# Nanobody design against a Sporolactobacillaceae aminotransferase

The target was a branched-chain amino acid aminotransferase from Sporolactobacillaceae, possibly just one domain of it. Its site was mostly helical, taking in the stretches around H98 to Q109 and E165 to F170, with nearby loop and strand residues. All structures and binding outcomes here are predictions drawn from modelled interfaces, and none was measured.

Target sequence: MFDPTVFDNLKVVLEGAIYDLDLNENEHIEIIDRSDTVDLAKMSRSYSISLSRGKVESVIELSTDALNWSGEILAPDQDNYPCQLYVEFLLKITDVNHDCSAIRFRLNQIWKTFKPKIEQNISFLYGDASEIYDNQIILSFKEEIDESFIIDIPFIIECALNTLEALEMFAHQ

The starting design, and first lead, was a 115-residue nanobody: EVQLVESGGGLVQTGDSLRLSCAASGSLSDVIYMAWFRQAPGKQRELVARVSEDGTATYADFAKVRFTISRDTAKQTVYLQMSSLRPEDTAVYYCAVLTVVGLYWGQGTQVTVSS

Predicted starting complex, target first:
Amino acid sequence: MFDPTVFDNLKVVLEGAIYDLDLNENEHIEIIDRSDTVDLAKMSRSYSISLSRGKVESVIELSTDALNWSGEILAPDQDNYPCQLYVEFLLKITDVNHDCSAIRFRLNQIWKTFKPKIEQNISFLYGDASEIYDNQIILSFKEEIDESFIIDIPFIIECALNTLEALEMFAHQ
Amino acid sequence: EVQLVESGGGLVQTGDSLRLSCAASGSLSDVIYMAWFRQAPGKQRELVARVSEDGTATYADFAKVRFTISRDTAKQTVYLQMSSLRPEDTAVYYCAVLTVVGLYWGQGTQVTVSS
Repeated sequence: MFDPTVFDNLKVVLEGAIYDLDLNENEHIEIIDRSDTVDLAKMSRSYSISLSRGKVESVIELSTDALNWSGEILAPDQDNYPCQLYVEFLLKITDVNHDCSAIRFRLNQIWKTFKPKIEQNISFLYGDASEIYDNQIILSFKEEIDESFIIDIPFIIECALNTLEALEMFAHQ
Repeated sequence: EVQLVESGGGLVQTGDSLRLSCAASGSLSDVIYMAWFRQAPGKQRELVARVSEDGTATYADFAKVRFTISRDTAKQTVYLQMSSLRPEDTAVYYCAVLTVVGLYWGQGTQVTVSS
């Protein structure tokens, strides 16, 4: 009899919720990538799925390490095999001080139920006179997650979609 | 409940000008951006121009020379002045307003430029 791990259950729910979205209602959302990998050097597994809306991309990543993954297989009656969730957004912006402040405020409102840590990494190509910057926004959830988080996955996805739409207002073409 | 109502679209000839207006029918609080987007048949919706709370305007490359965005804060209205219109400007034009509490979209107004 097969008993799936916490990672496998969360992955299935995440993947299913994204593909069950009625993307036809919002013709501007596109699933652009999926990745399911094992990092042998770090002994970790990760699943990611990538979405786009116009010039804004999002990556939703679920990961676990080999200890939690193997520990759950070997001792399934323990109930503490957590995973890590990251949600990432990528866009180009021009007015760093105004836009980054406004993005942080707007994301705190969208994500108020989960209150993730919000980091904005700003970069540009040296020698480029355009004054266009890349903004990599990373949302980290402070607590590791387990199977009790399954009911929250649809809300995480809804928040990500609302974020993509809001970030379109900031994105340089 | 905020609703955005666009007006000013229509059928024009190449070289003509149009002014689009978008008025909010409810109270807006703490506006971050007001913007115009457009969607041509078979294409994705794209930013045309946006204006920030302090009046700073940003334009897509195709719009920088020919289009001007402005706002009237007292009337809660954003405008798009389009000059030297070309057939490739044919699209549905959408108004969008981003506030600290919400993002609002208009229903769109058709602009058709005949050659």

Numbering runs sequentially along each chain, not by an antibody scheme. Every swap was made in the binder, and each mutant was built on the current lead and compared with it.

Mutant 1. R50F was paired with G102Q. R50, in CDR2, had hydrogen-bonded to the backbone of target M169, F170 and A171 and lain against F170, while G102, in CDR3, only grazed target R106. Predicted binding worsened sharply. No reliable pose emerged. Phenylalanine cannot donate hydrogen bonds as arginine does, which may explain the loss, though the larger side chain at 102 could also have contributed.

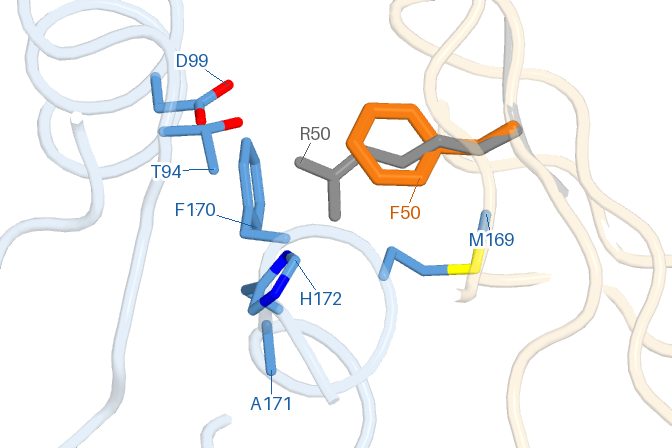
R50F laid onto the earlier pose near target M169, F170 and A171, with the old side chain gray, the new one orange and target residues blue. The close-ups each come from a single predicted structure, whose polar contacts are dashed; the text goes by what most predictions agree on, which may be fewer bonds.

Mutant 2. I32S and R50K changed the CDR1 isoleucine that rested on target A102 and F170, and the arginine that bonded to the target backbone. Modelled binding deteriorated greatly, leaving no dependable pose. Serine offers little nonpolar surface, and lysine keeps the charge but lacks arginine's broad hydrogen-bonding head. Either could have been responsible.

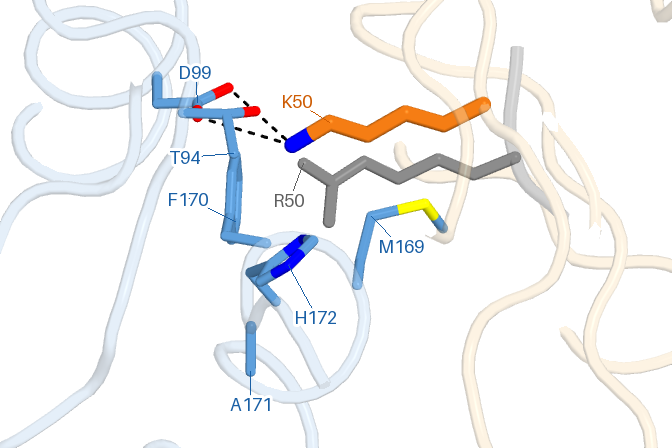
R50K beside target D99, M169, F170 and A171.

Mutant 3. I32F alone replaced the side chain touching target A102 and F170. This mutant was predicted to bind far less tightly than the current lead, and could not be placed with confidence. Since phenylalanine is also hydrophobic, size or shape was the likely problem.

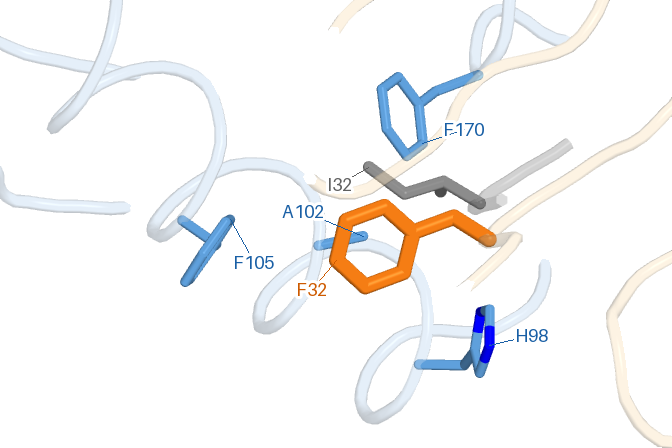
I32F among target H98, A102, F105 and F170.

Mutant 4. Y33H came with R50V. Y33, in CDR1, had contacted target H98, D99, M169 and F170 and hydrogen-bonded to D99, while R50 held the backbone at M169 to A171. The prediction was much worse binding, without a credible pose. Histidine is shorter than tyrosine and valine's side chain forms no hydrogen bonds, so both polar attachments may have gone at once.

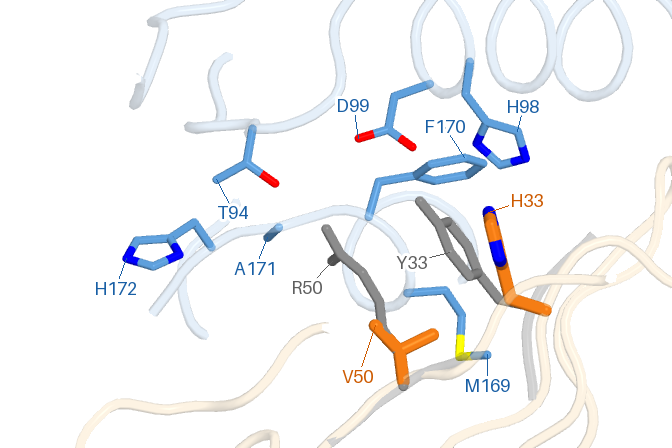
Y33H and R50V laid onto the earlier pose near target H98, D99, M169 and F170.

Mutant 5. I32L was combined with S52N. I32 sat against target A102 and F170, whereas S52, in CDR2, had no consistent target contact. Computed binding worsened steeply, and no pose was trustworthy. Leucine matches isoleucine in size but branches farther from the backbone, so it may have fitted poorly, although this pair did not isolate it.

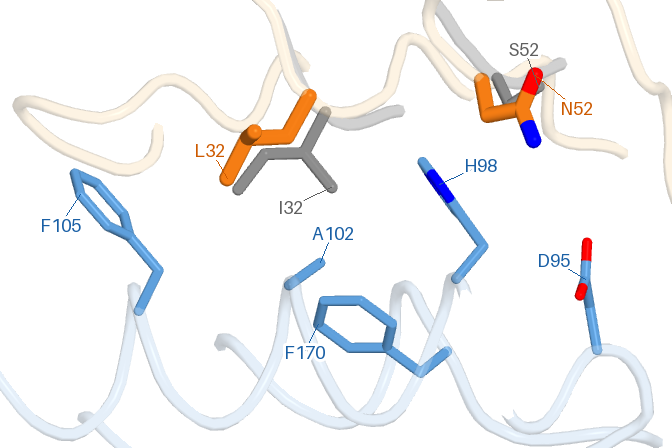
I32L and S52N near target H98, A102 and F170.

Mutant 6. I32T and Y33F altered adjacent residues, the first touching target A102 and F170 and the second hydrogen-bonding to target D99. Predicted binding deteriorated severely, with no settled pose. Threonine put a hydroxyl into a nonpolar contact, while phenylalanine removed the hydroxyl suited to D99. Both were plausible causes.

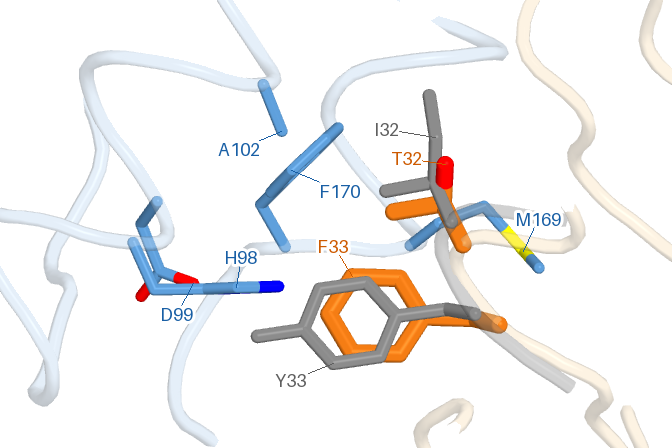
I32T and Y33F beside target D99, A102, M169 and F170.

Mutant 7. I32N was a single swap at the contact with target A102 and F170. The mutant was expected to bind far less tightly than the current lead. No convincing pose was found, probably because a polar amide is a poor partner for a methyl group and an aromatic ring.

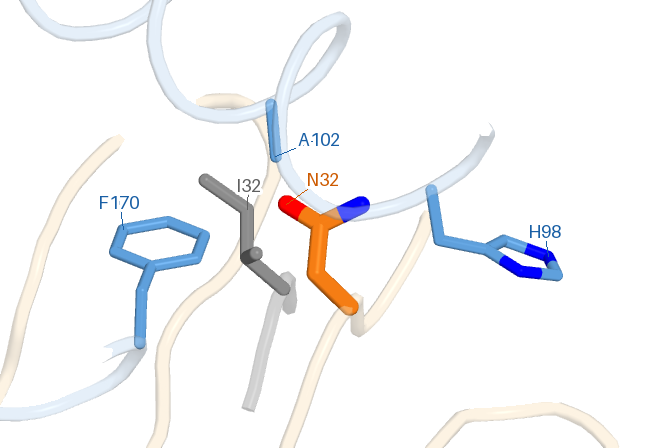
I32N near target H98, A102 and F170.

Mutant 8. A35V accompanied L103K. Both A35, in CDR1, and L103, in CDR3, had touched target M169, and L103 also met target E165. The model pointed to much worse binding and gave no firm pose. Valine may have crowded M169, or lysine may have suited that nonpolar neighbour badly, despite the chance of pairing with E165.

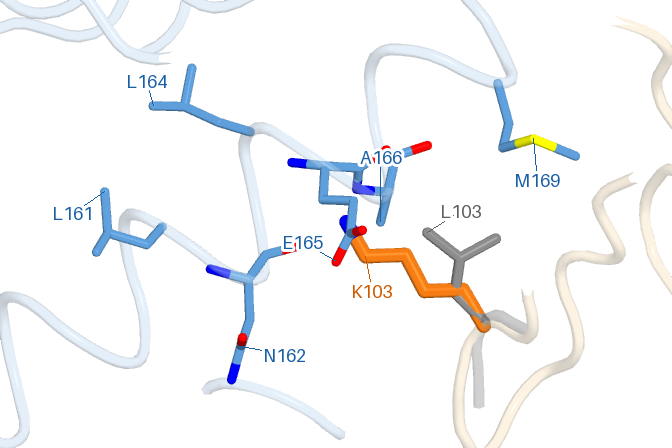
L103K laid onto the earlier pose near target E165, A166 and M169.

Mutant 9. G102A and L103V changed the glycine that skimmed target R106 and the leucine lying on target E165 and M169. Predicted binding improved, and this became the current lead. Binder A102 still only brushed R106, while V103 contacted target E165 and A166. Binder L98 also reached A166, and the backbone of binder V101 gained a hydrogen bond to R106, though binder W105 lost its packing against E165. A shorter side chain at 103 or a stiffer backbone at 102 may have seated CDR3 better.

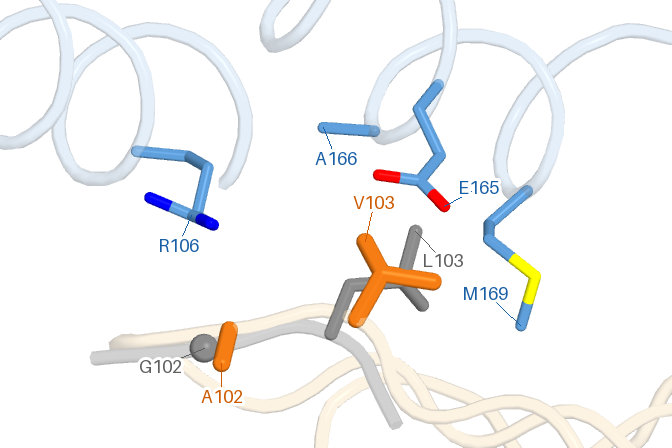
G102A and L103V beside target R106, E165, A166 and M169.

Mutant 10. Y33F was paired with V103W. Y33 had hydrogen-bonded to target D99, and V103 rested on target E165 and A166. Modelled binding deteriorated markedly, and the pose became uncertain. The missing hydroxyl was again a suspect, but so was tryptophan's bulk so close to the target helix.

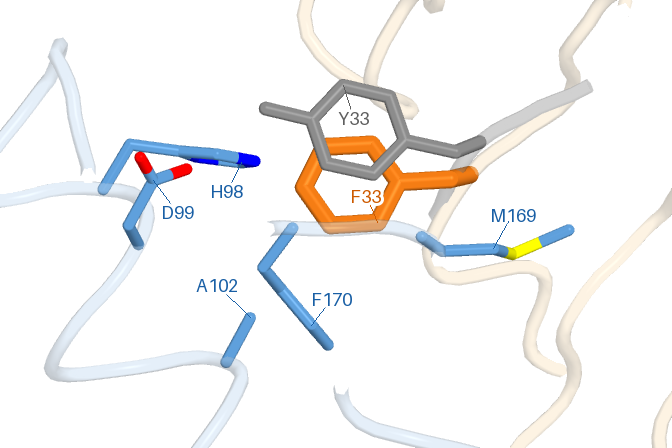
Y33F near target H98, D99, M169 and F170.

Mutant 11. D54Y replaced a CDR2 aspartate that had no lasting target contact. This mutant was predicted to bind more tightly than the current lead and took its place. Y54 lay against target H98. The ring probably added useful contact surface where the short, charged aspartate had offered none.

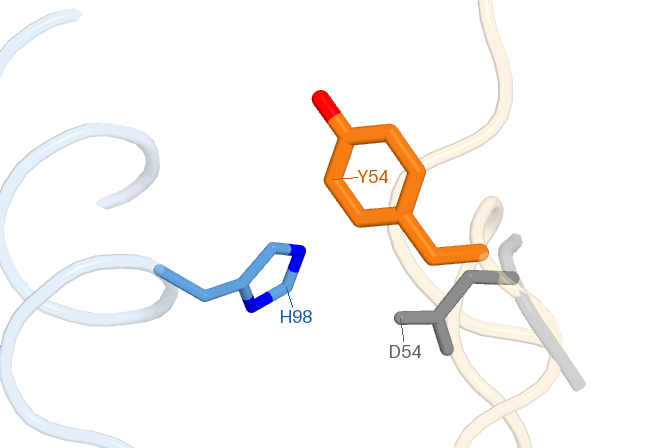
D54Y next to target H98.

Mutant 12. R50L came with S52A. In the current lead, R50 bonded to the backbone of target F170 and A171, and S52 lightly touched target H98. Binding was computed to be much worse, with no reliable placement. Leucine could in principle pack against F170 but could not replace the hydrogen bonds. That seemed the likelier cause, though S52A was not tested alone.

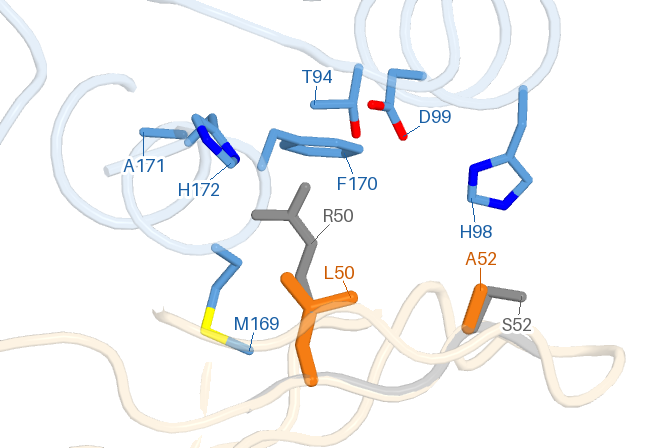
R50L and S52A laid onto the earlier pose near target H98, F170 and A171.

Mutant 13. R50Y and L98W changed the arginine bonded to target F170 and A171, and a CDR3 leucine nestled against target A166, M169 and F170. Predicted binding worsened drastically, and no clear pose remained. Tyrosine's hydroxyl is a limited substitute for arginine's donors, and tryptophan may have overfilled the space at 98.

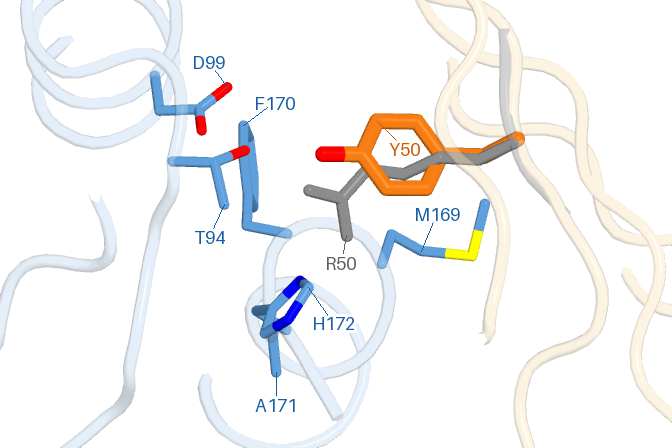
R50Y laid onto the earlier pose near target M169, F170 and A171.

Mutant 14. I32G was combined with E53K. I32 leaned on target A102 and F170, while E53, in CDR2, touched and hydrogen-bonded to target H98. Expected binding deteriorated heavily, without a dependable pose. Glycine removed the nonpolar side chain altogether and lysine reversed the charge beside H98, so either might have undone the interface.

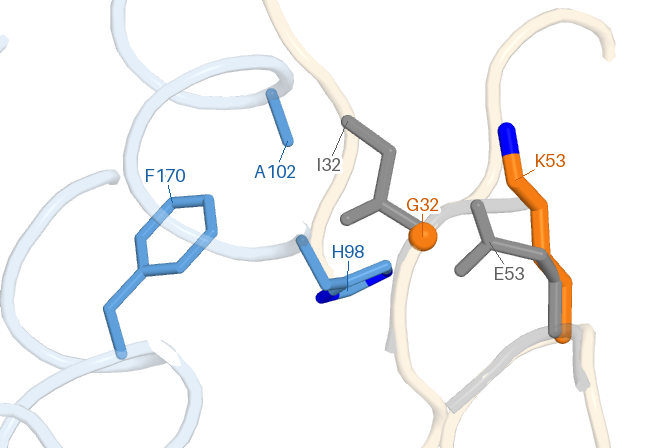
I32G and E53K laid onto the earlier pose near target H98, A102 and F170.

Mutant 15. S52N was paired with V103T. S52 had only grazed target H98, and V103 by now touched target E165, A166 and M169. The mutant was predicted to bind more tightly and became the current lead. N52 packed against H98, while T103 kept only E165. Binder A35 regained contact with target M169, binder L47 met target Q173, and the backbone of binder T99 hydrogen-bonded to target R106. Asparagine's longer reach or threonine's polarity beside E165 could have helped. The result also cast suspicion on I32L in mutant 5, although the backgrounds differed.

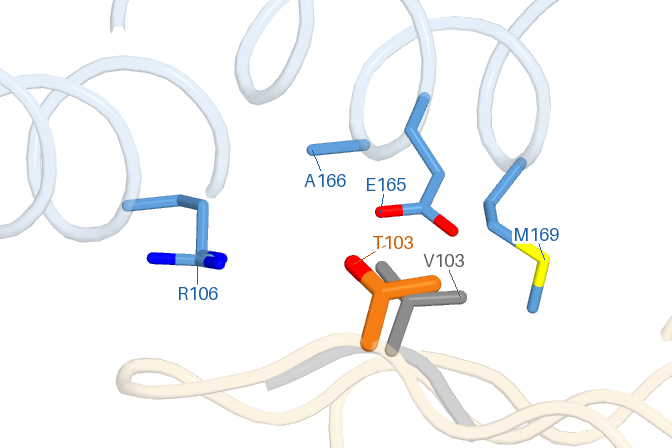
V103T beside target R106, E165, A166 and M169.

Mutant 16. I32V came with V101I. I32 contacted target A102 and F170, while V101, in CDR3, touched target Q109 and bonded through its backbone to target R106. Predicted binding was worse, so the current lead stayed. V32 kept the same partners, and I101 kept the hydrogen bond but lost Q109. Binder L47 also parted from target Q173, and binder L98 and T99 lost their contacts with R106. The swap at 101 may have shifted CDR3, or the smaller valine at 32 may have fitted more loosely.

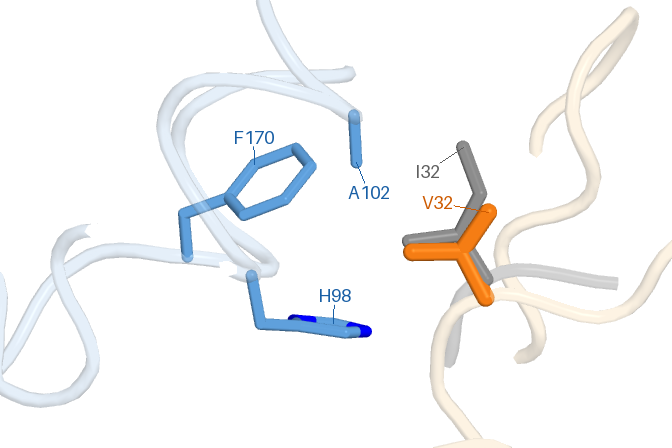
I32V near target H98, A102 and F170.

The best design overall was mutant 15, which differed from the start by S52N, D54Y, G102A and L103T. It was predicted to bind far better than the start, with a confidently modelled interface.

Final sequence: EVQLVESGGGLVQTGDSLRLSCAASGSLSDVIYMAWFRQAPGKQRELVARVNEYGTATYADFAKVRFTISRDTAKQTVYLQMSSLRPEDTAVYYCAVLTVVATYWGQGTQVTVSS

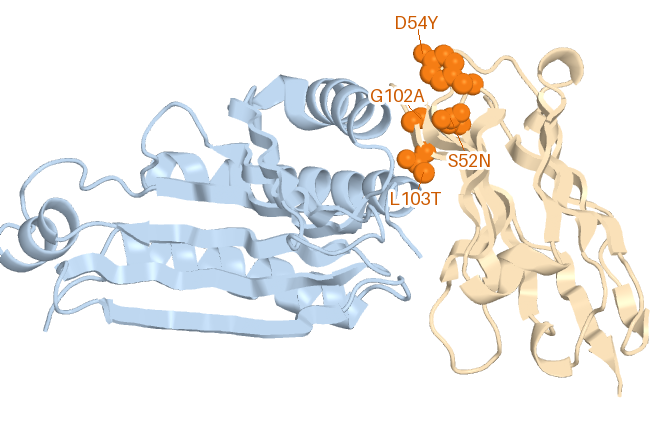
The whole final complex, with the target pale blue, the binder pale orange and side chains that differ from the start as orange spheres.

For this target, the predictions favored a nonpolar core around its M169 and F170, supplied by binder I32, Y33, A35, F37, A96 and L98. Position 32 appeared to need isoleucine's shape: phenylalanine and asparagine each failed alone, and only the valine-containing mutant kept a pose. Tyrosine at 33 bonded to target D99, and arginine at 50 to the target backbone at M169 to A171. Every mutant changing either fared far worse, though each carried a second swap.

Around that core, the predictions favored an aromatic ring at binder 54 against target H98, alongside N52 and the hydrogen-bonding E53. In CDR3 they favored alanine at 102 with a small branched residue at 103, and a backbone at 99 to 101 placed to bond with target R106. The binder framework added hydrogen bonds from Q44 to target E30 and W105 to target E165, and a salt bridge from R45 to target E168, none tested by a swap. The changes to avoid, on these predictions, were reshaping I32, removing the hydrogen-bond donors at 33 and 50 and, less certainly, adding bulk at 35, 98 or 103 or a positive charge at 53 or 103.